# Shaping an antibody Fv against the antitoxin HicB

The antibody covers a mixed surface on HicB, an antitoxin from Lachnospiraceae: an exposed strand, the loop leading into it, and a neighbouring helix. Acidic side chains lie among hydrophobic and aromatic patches.

Target sequence, possibly one domain of the protein: MKNIMEYKDYLGSVEFSEEDEMFFGRVLGIHSLISYEDDNAKGLISDFHNSVDEYLKWCEGEERKAEKAYNR

Starting Fv: VH: EVQLVESGGGLVQPGGSLRLSCAASGFTSKASIWNWVRQAPGKGLEWVGQIGSKLYSYTTHYAESVKGRFTISRDDSKNSLYLQMNSLKTEDTAVYYCARESNILPIIGYWGQGTTVTVSS VL: DIVMTQTPLSLSVTPGQPASISCKSSQSLLDSNGFTYLNWVLQKPGQSPQRLIYEASDRASGVPDRFSGSGSGTDFTLKISRVEAEDVGVYYCMQNLSRLTFGQGTKLEIK

Predicted complex (target, then binder):
């Protein structure tokens, strides 16, 4: 079983903080740090998707090429 | 496009109170850290305080000059940041900016246009 | 808190000449993820601060390539290869590794 999500060809980690009772993670395999969080799994997936979408929109607005996972 | 709009500034007497608001558009992530930064007339930028995300229990931190008088809060459902200012002093006169530290690095936090607080008799 | 020390505090430059601004931090701004949390912002007269350089050397959108940032660890430099009239304002370095702190600002004027 993998603690990994996938969206638009980005992989995101899934971690849990027992102390805070929160899920969190980051996008893997790129230089940019993209983090996300929520207190439930459905919300975590939504925040991951929204963060990837914001990153892509930011790249478009800055006229920068979006990084691809694993330098592809 | 990401936009931050501050409001609530105005003229107030020493000892008075004001509540500043910062509304954000274009943001959906809860992971951001929010800051208030101010600039007194003719002076440089000064950090006022911050509030962390829910993962950090919405923990707040303040500059020593405002600790005990200012309170930062956030409402993630409204994408809004607030600064409650009590016991205002003339040295609190400044333009107040909200600044979001994005959950996406290398994105620098966006700055609003600022709202002016004047504390004068 | 991380102290940011900016030099010079004032700079008067003939149009077309280069300019250089130094920023030193009291501790390294490089984290374990390989990010350098050093930023440059420009505040033009009568305006709010605007993004110029992030991650020490990456130009924000719309920033001309005559602006360049360099440095690592604790020592950073902003250079303008040929100063133009529109470059006047106050330049701040700032760090976002921890609680935001700013240099004192460098006022750039045209001579």
């Amino acid at each position: 079983m993998k603690n990994i999500m996938e969206y638009k060809d980005y992989l995101g980690s899934v971690e849990f903080s027992e102390e805070d009772e929160m899920f969190f993670g980051r996008v893997l395999g790129i230089h940019s740090l993209i983090s996300y969080e929520d207190d439930n799994a459905k919300g975590l997936i939504s925040d991951f998707h929204n963060s990837v979408d914001e990153y892509l929109k930011w790249c478009e607005g800055e006229e920068r090429k979006a990084e691809k996972a694993y330098n592809r | 496009e990401v936009q931050l709009v501050e409001s609530g500034g105005g003229l107030v007497q020493p000892g008075g109170s004001l509540r500043l608001s910062c509304a954000a558009s274009g943001f959906t992530s809860k992971a951001s850290i929010w800051n208030w930064v101010r600039q007194a007339p003719g002076k440089g930028l000064e950090w006022v305080g911050q509030i962390g995300s829910k993962l950090y229990s919405y923990t707040t931190h303040y500059a020593e000059s405002v600790k005990g008088r200012f309170t930062i809060s956030r409402d993630d459902s409204k994408n809004s940041l607030y600064l409650q200012m009590n016991s205002l002093k003339t040295e609190d006169t400044a333009v107040y900016y909200c600044a979001r530290e994005s959950n996406i690095l290398p994105i620098i936090g966006y700055w609003g246009q600022g709202t002016t607080v004047t504390v004068s008799s | 808190d991380i102290v940011m020390t900016q030099t010079p505090l004032s700079l008067s430059v003939t149009p077309g000449q280069p300019a250089s601004i130094s920023c030193k931090s009291s501790q390294s701004l490089l984290d374990s993820n390989g990010f350098t949390y050093l930023n440059w912002v420009l505040q033009k007269p009568g305006q709010s601060p605007q993004r110029l350089i992030y991650e020490a050397s990456d130009r924000a959108s719309g920033v001309p390539d005559r602006f360049s940032g360099s440095g690592s660890g604790t020592d950073f430099t902003l250079k303008i290869s040929r100063v133009e009239a529109e470059d006047v304002g106050v330049y701040y370095c700032m760090q976002n590794l921890s609680r935001l702190t700013f240099g004192q600002g460098t006022k750039l004027e045209i001579k």

All structures and binding effects described here come from computer models of the complex, not from measurement. Numbering runs sequentially along each chain and follows no antibody scheme. Each round mutates the working design, the best one found so far.

## Round 1: heavy-chain F27Y/I107Q, light-chain S98D

Heavy-chain F27Y/I107Q with light-chain S98D is expected to enhance affinity. In CDR-H1, phenylalanine only rests against target E54, whereas tyrosine also touches N50 and hydrogen-bonds to D47 and S51. In CDR-H3, glutamine keeps isoleucine's contact with target W58, reaches S32 and bonds to the L33 backbone. Light-chain position 98 makes no lasting contact with either side chain. No single mutation can take the credit, and all three carry forward.

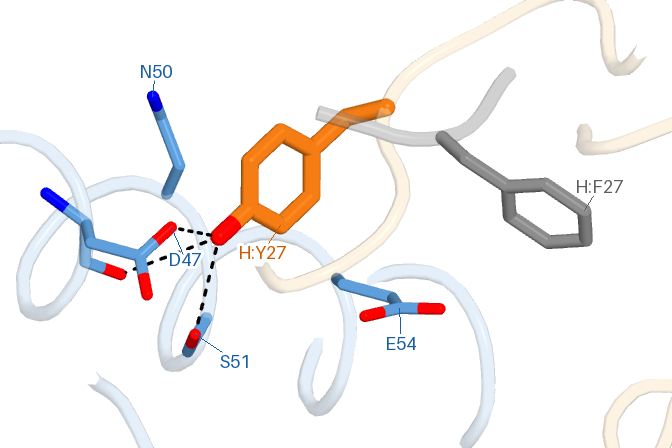
Heavy-chain F27Y beside target D47, N50, S51 and E54, with the old side chain gray, the new one orange and target residues blue. Here and below, any dashes link polar atoms that lie close in one sampled model; some don't hold up in repeat predictions, and the text doesn't count them.

## Round 2: heavy-chain A31K

With heavy-chain A31K, predicted binding is weaker. The CDR-H1 alanine fits against target strand residues S35, Y36 and E37. Lysine lies against D47 instead, and the antibody shifts. Despite the nearby acids, there seems to be too little room for a long side chain. Alanine stays.

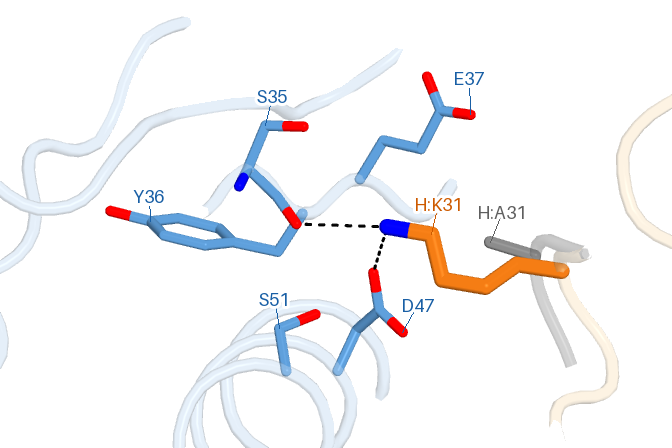
Heavy-chain A31K near target S35, Y36, E37 and D47, with the old binder overlaid on the new pose.

## Round 3: heavy-chain S29D

Heavy-chain S29D makes the antibody far less likely to bind, by the model. Serine hydrogen-bonds to the target S35 backbone, but the mutant cannot be placed reliably, so its contacts are unknown. Repulsion from nearby target D47 and E54 is a plausible cause. Serine is retained.

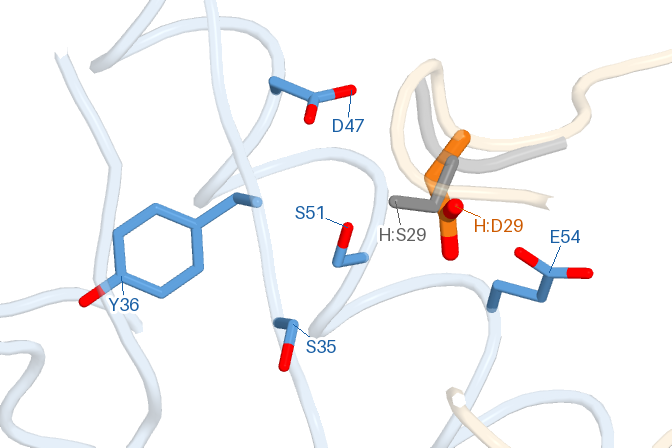
Heavy-chain S29D with target S35, D47 and E54.

## Round 4: heavy-chain Y27T

Heavy-chain Y27T is expected to reduce affinity. Threonine still touches target N50 but loses the packing against E54 and the hydrogen bonds to D47 and S51. A hydroxyl on so short a side chain apparently lacks the necessary reach, and tyrosine remains.

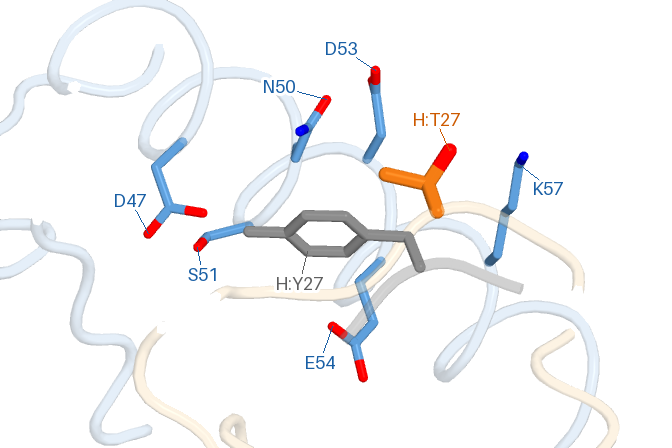
Heavy-chain Y27T with target D47, N50, S51 and E54.

## Round 5: light-chain Y37V

Light-chain Y37V leaves predicted binding about the same. This CDR-L1 tyrosine only grazes target L33, and valine has no consistent contact, suggesting that the ring contributes little. The mutation is not adopted.

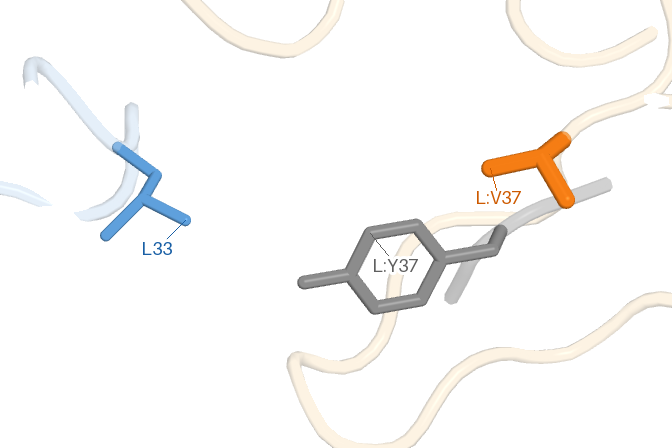
Light-chain Y37V near target L33.

## Round 6: heavy-chain R100K/Q107L, light-chain A60N

Combining heavy-chain R100K/Q107L with light-chain A60N has little effect on expected affinity. Lysine drops arginine's salt bridge to target E54. Leucine stays against target W58 but gives up glutamine's contacts with S32 and L33. Light-chain position 60 brushes target E62 either way.

Gains elsewhere, including a hydrogen bond from heavy-chain S57 to target D20, may offset the losses. The working design is unchanged.

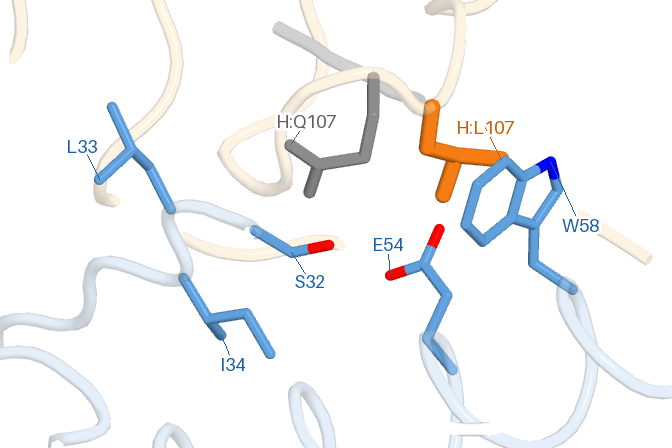
Heavy-chain Q107L with target S32, L33 and W58.

## Round 7: heavy-chain I104W

Heavy-chain I104W weakens predicted binding. The CDR-H3 backbone trades its hydrogen bond to target S35 for one to the L33 backbone, and the indole lies against I34, E54, Y55 and W58. However, heavy-chain L105, P106 and Q107 lose their respective contacts with target I34, L33 and S32. The large ring may gain its place by unsettling the loop, and isoleucine is kept.

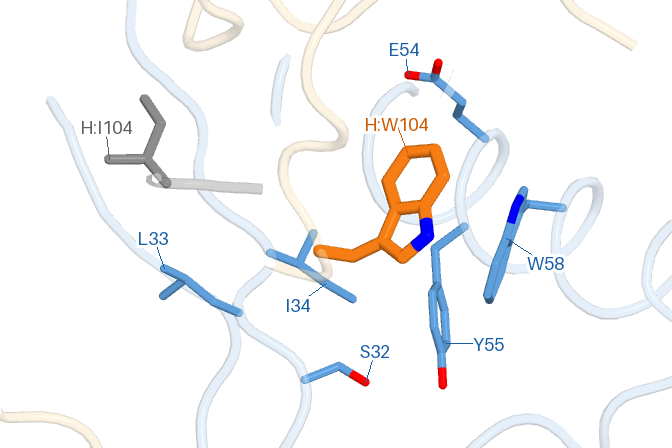
Heavy-chain I104W among target L33, I34, E54, Y55 and W58, with the old binder overlaid on the new pose.

## Round 8: light-chain R59L

After light-chain R59L, the modelled antibody is about as likely to bind as before. Both side chains merely skim target E62, so this CDR-L2 charge appears to matter little. Arginine stays.

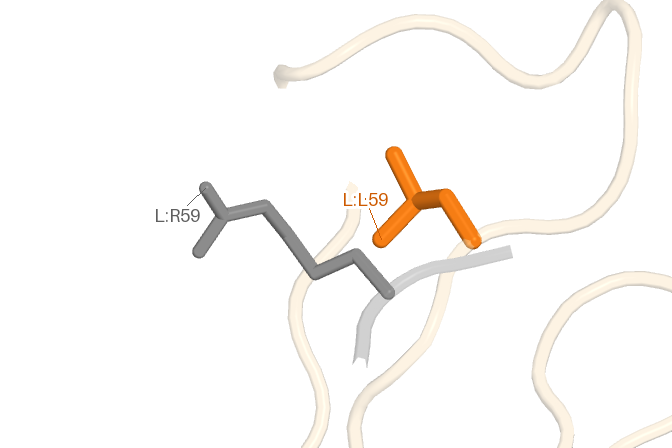
Light-chain R59L, with no target residue close enough to draw.

## Round 9: heavy-chain I104W/P106V, light-chain G34L

Heavy-chain I104W/P106V with light-chain G34L is expected to reduce affinity. Tryptophan repeats its round 7 contacts, valine loosens proline's packing against target L33, and leucine loses glycine's faint contact with target H31. Since I104W is unfavorable alone, the effect of the other mutations is unclear. None carries forward.

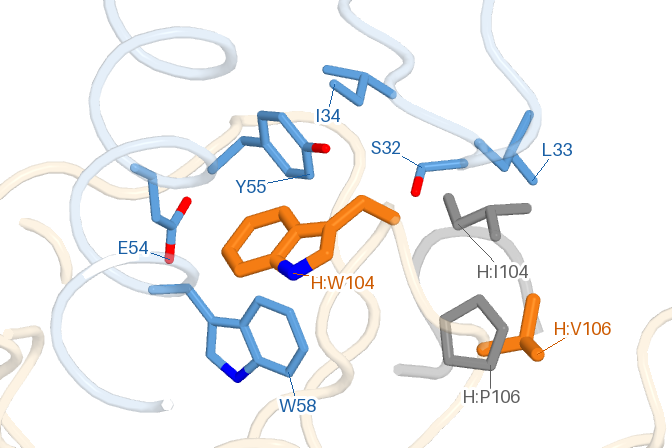
Heavy-chain I104W/P106V near target L33, I34, Y55 and W58, with the old binder overlaid on the new pose.

## Round 10: heavy-chain L105K

With heavy-chain L105K, predicted binding is stronger. Leucine rests on target I34, whereas lysine lies against L33 and forms a backbone-to-backbone hydrogen bond with it. Heavy-chain N103 also regains a backbone pairing with target S35 that was lost in round 1.

The lysine forms no salt bridge, so the benefit may come from better alignment of CDR-H3 along the target strand. L105K joins the working design.

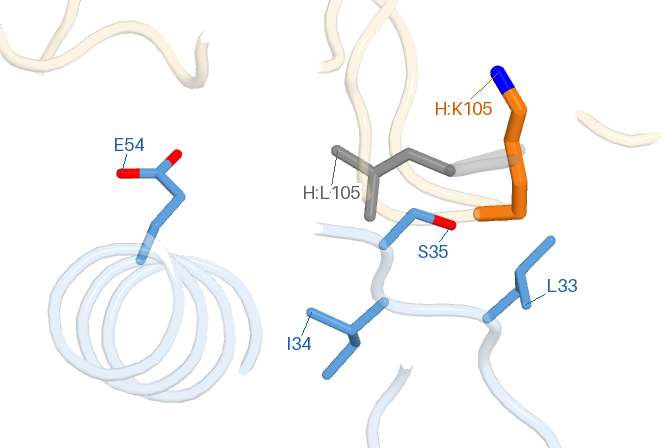
Heavy-chain L105K with target L33, I34, S35 and E54.

## Round 11: heavy-chain L55F

Heavy-chain L55F is expected to reduce affinity sharply. The CDR-H2 leucine nestles against target M22 and F24 while its backbone bonds to E37. With phenylalanine, the model finds no trustworthy arrangement of the complex. The rigid ring may not fit this patch, although that remains a guess. Leucine is retained.

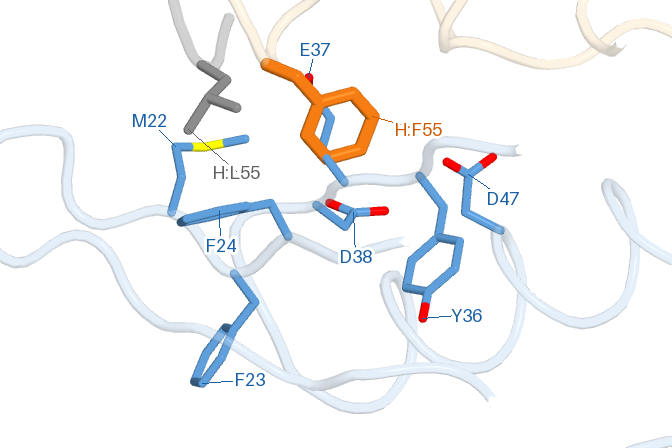
Heavy-chain L55F near target M22, F24 and E37, with the variant overlaid on the earlier pose.

## Round 12: light-chain F35S

Light-chain F35S makes predicted binding much weaker. The CDR-L1 phenylalanine covers target loop residues H31, S32 and L33, while serine maintains no contact. The loop probably needs a broad surface to rest against, and phenylalanine stays.

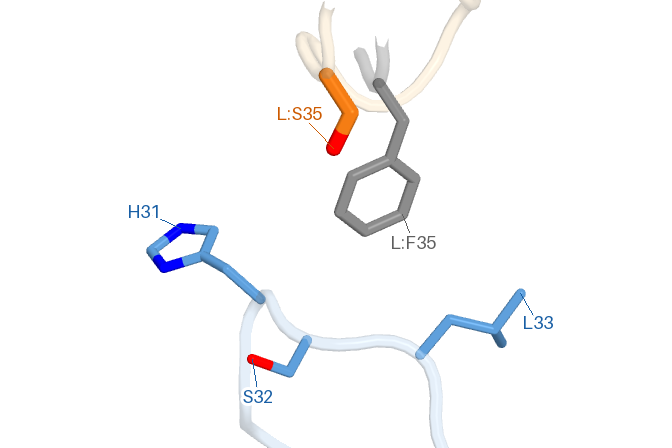
Light-chain F35S with target H31, S32 and L33.

## Round 13: heavy-chain T28I

Heavy-chain T28I makes the antibody more likely to bind, by the model. Neither side chain consistently touches the target. Elsewhere, target E54 gains a salt bridge with heavy-chain R100 and loses a hydrogen bond with heavy-chain Y110. These contacts do not clearly explain the result. The mutation carries forward.

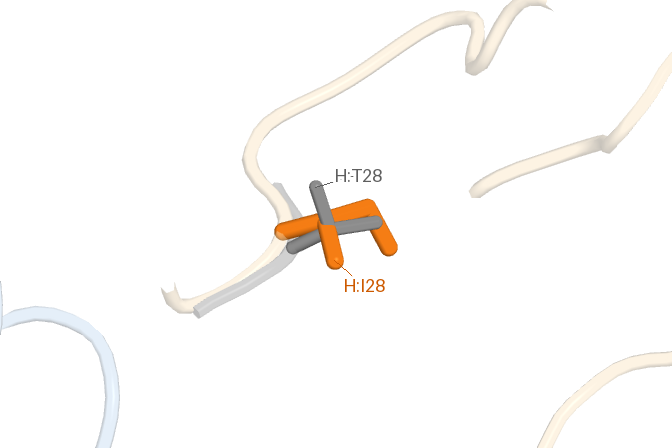
Heavy-chain T28I, with no target residue close enough to draw.

## Round 14: heavy-chain P106F

With heavy-chain P106F, predicted binding is far weaker. Proline now sits against target W58, whereas the larger phenylalanine only grazes S32, L33 and W58. Proline's compact ring and constrained backbone may hold CDR-H3 in a suitable shape, and it is kept.

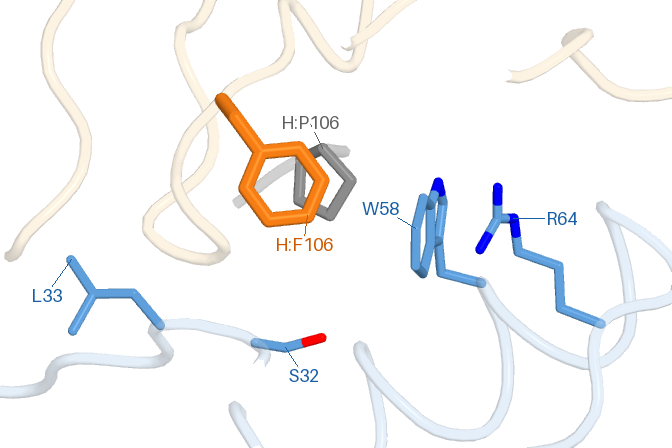
Heavy-chain P106F with target S32, L33, W58 and R64.

## Round 15: heavy-chain Q107Y

Heavy-chain Q107Y is expected to reduce affinity. At this stage, glutamine hydrogen-bonds to target E54 and leans on W58. Tyrosine touches both but loses the bond. Because nonpolar leucine is tolerated in the round 6 combination, tyrosine's bulk may matter as well as the missing bond. Glutamine remains.

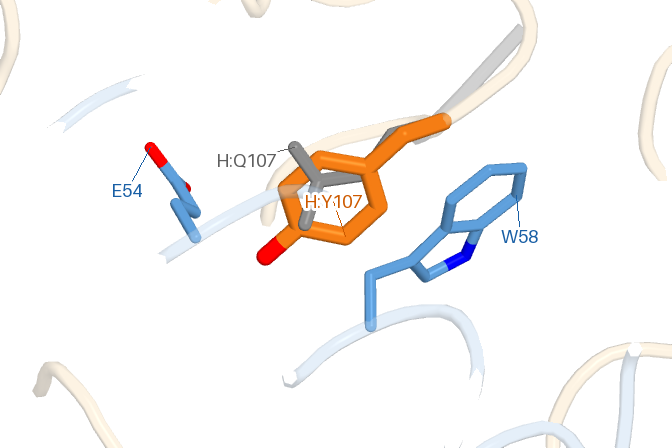
Heavy-chain Q107Y with target E54 and W58.

## Round 16: light-chain Y54V

Light-chain Y54V leaves the modelled antibody much less likely to bind. This framework tyrosine packs against target W58 and hydrogen-bonds to R64, and valine does neither. The site appears to suit a long aromatic side chain with a polar tip. The mutation is discarded.

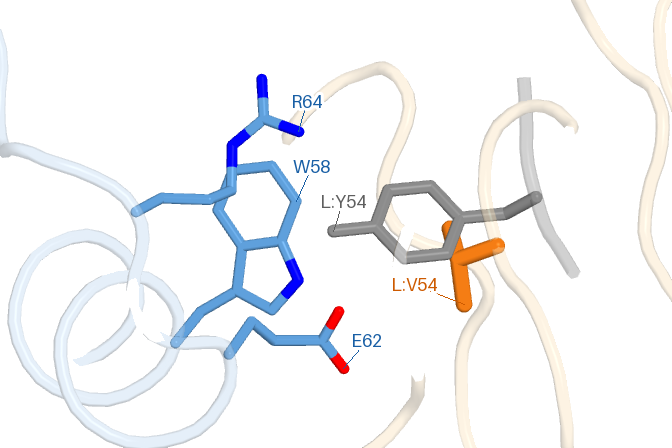
Light-chain Y54V with target W58, E62 and R64.

## The final design

The best design carries heavy-chain F27Y/T28I/L105K/I107Q and light-chain S98D. Its predicted binding is far stronger than that of the starting Fv, and its interface is modelled with confidence.

Final Fv: VH: EVQLVESGGGLVQPGGSLRLSCAASGYISKASIWNWVRQAPGKGLEWVGQIGSKLYSYTTHYAESVKGRFTISRDDSKNSLYLQMNSLKTEDTAVYYCARESNIKPQIGYWGQGTTVTVSS VL: DIVMTQTPLSLSVTPGQPASISCKSSQSLLDSNGFTYLNWVLQKPGQSPQRLIYEASDRASGVPDRFSGSGSGTDFTLKISRVEAEDVGVYYCMQNLDRLTFGQGTKLEIK

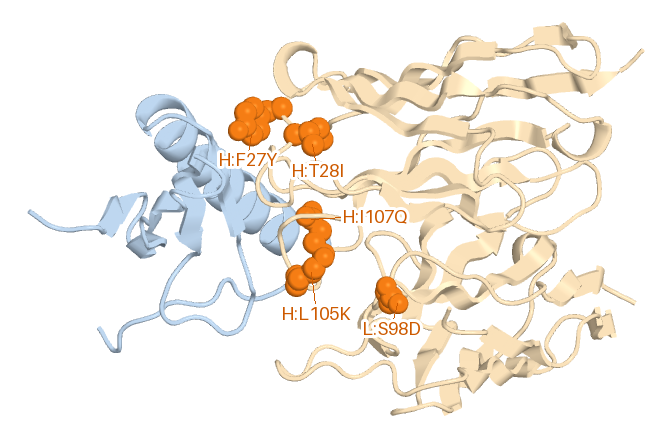
The final complex, with the target pale blue, the binder pale orange and side chains that differ from the start as orange spheres.

## What HicB wants from a binder

Along target L33 to S35, the predictions favor backbone pairing with CDR-H3, supplied by heavy-chain N103 and K105. They also favor well-fitted packing around it: heavy-chain L55 on target M22 and F24, aromatic light-chain F35 across the H31 to L33 loop, and heavy-chain P106 and light-chain Y54 against target W58. Single mutations at these four packing positions are among the costliest to predicted binding.

Opposite the target's acids, the models favor hydrogen-bond donors with enough reach, such as heavy-chain Y27 at target D47 and heavy-chain Q107 at target E54. Heavy-chain K30, K54 and R100 form salt bridges to target D38, D39 and E54 respectively, though none is tested alone.

The predictions argue against a negative charge at heavy-chain 29, a long side chain at heavy-chain 31, and bulky aromatics at heavy-chain 55, 104, 106 and 107. They also disfavor small replacements for the rings at heavy-chain 27 and light-chain 35 and 54.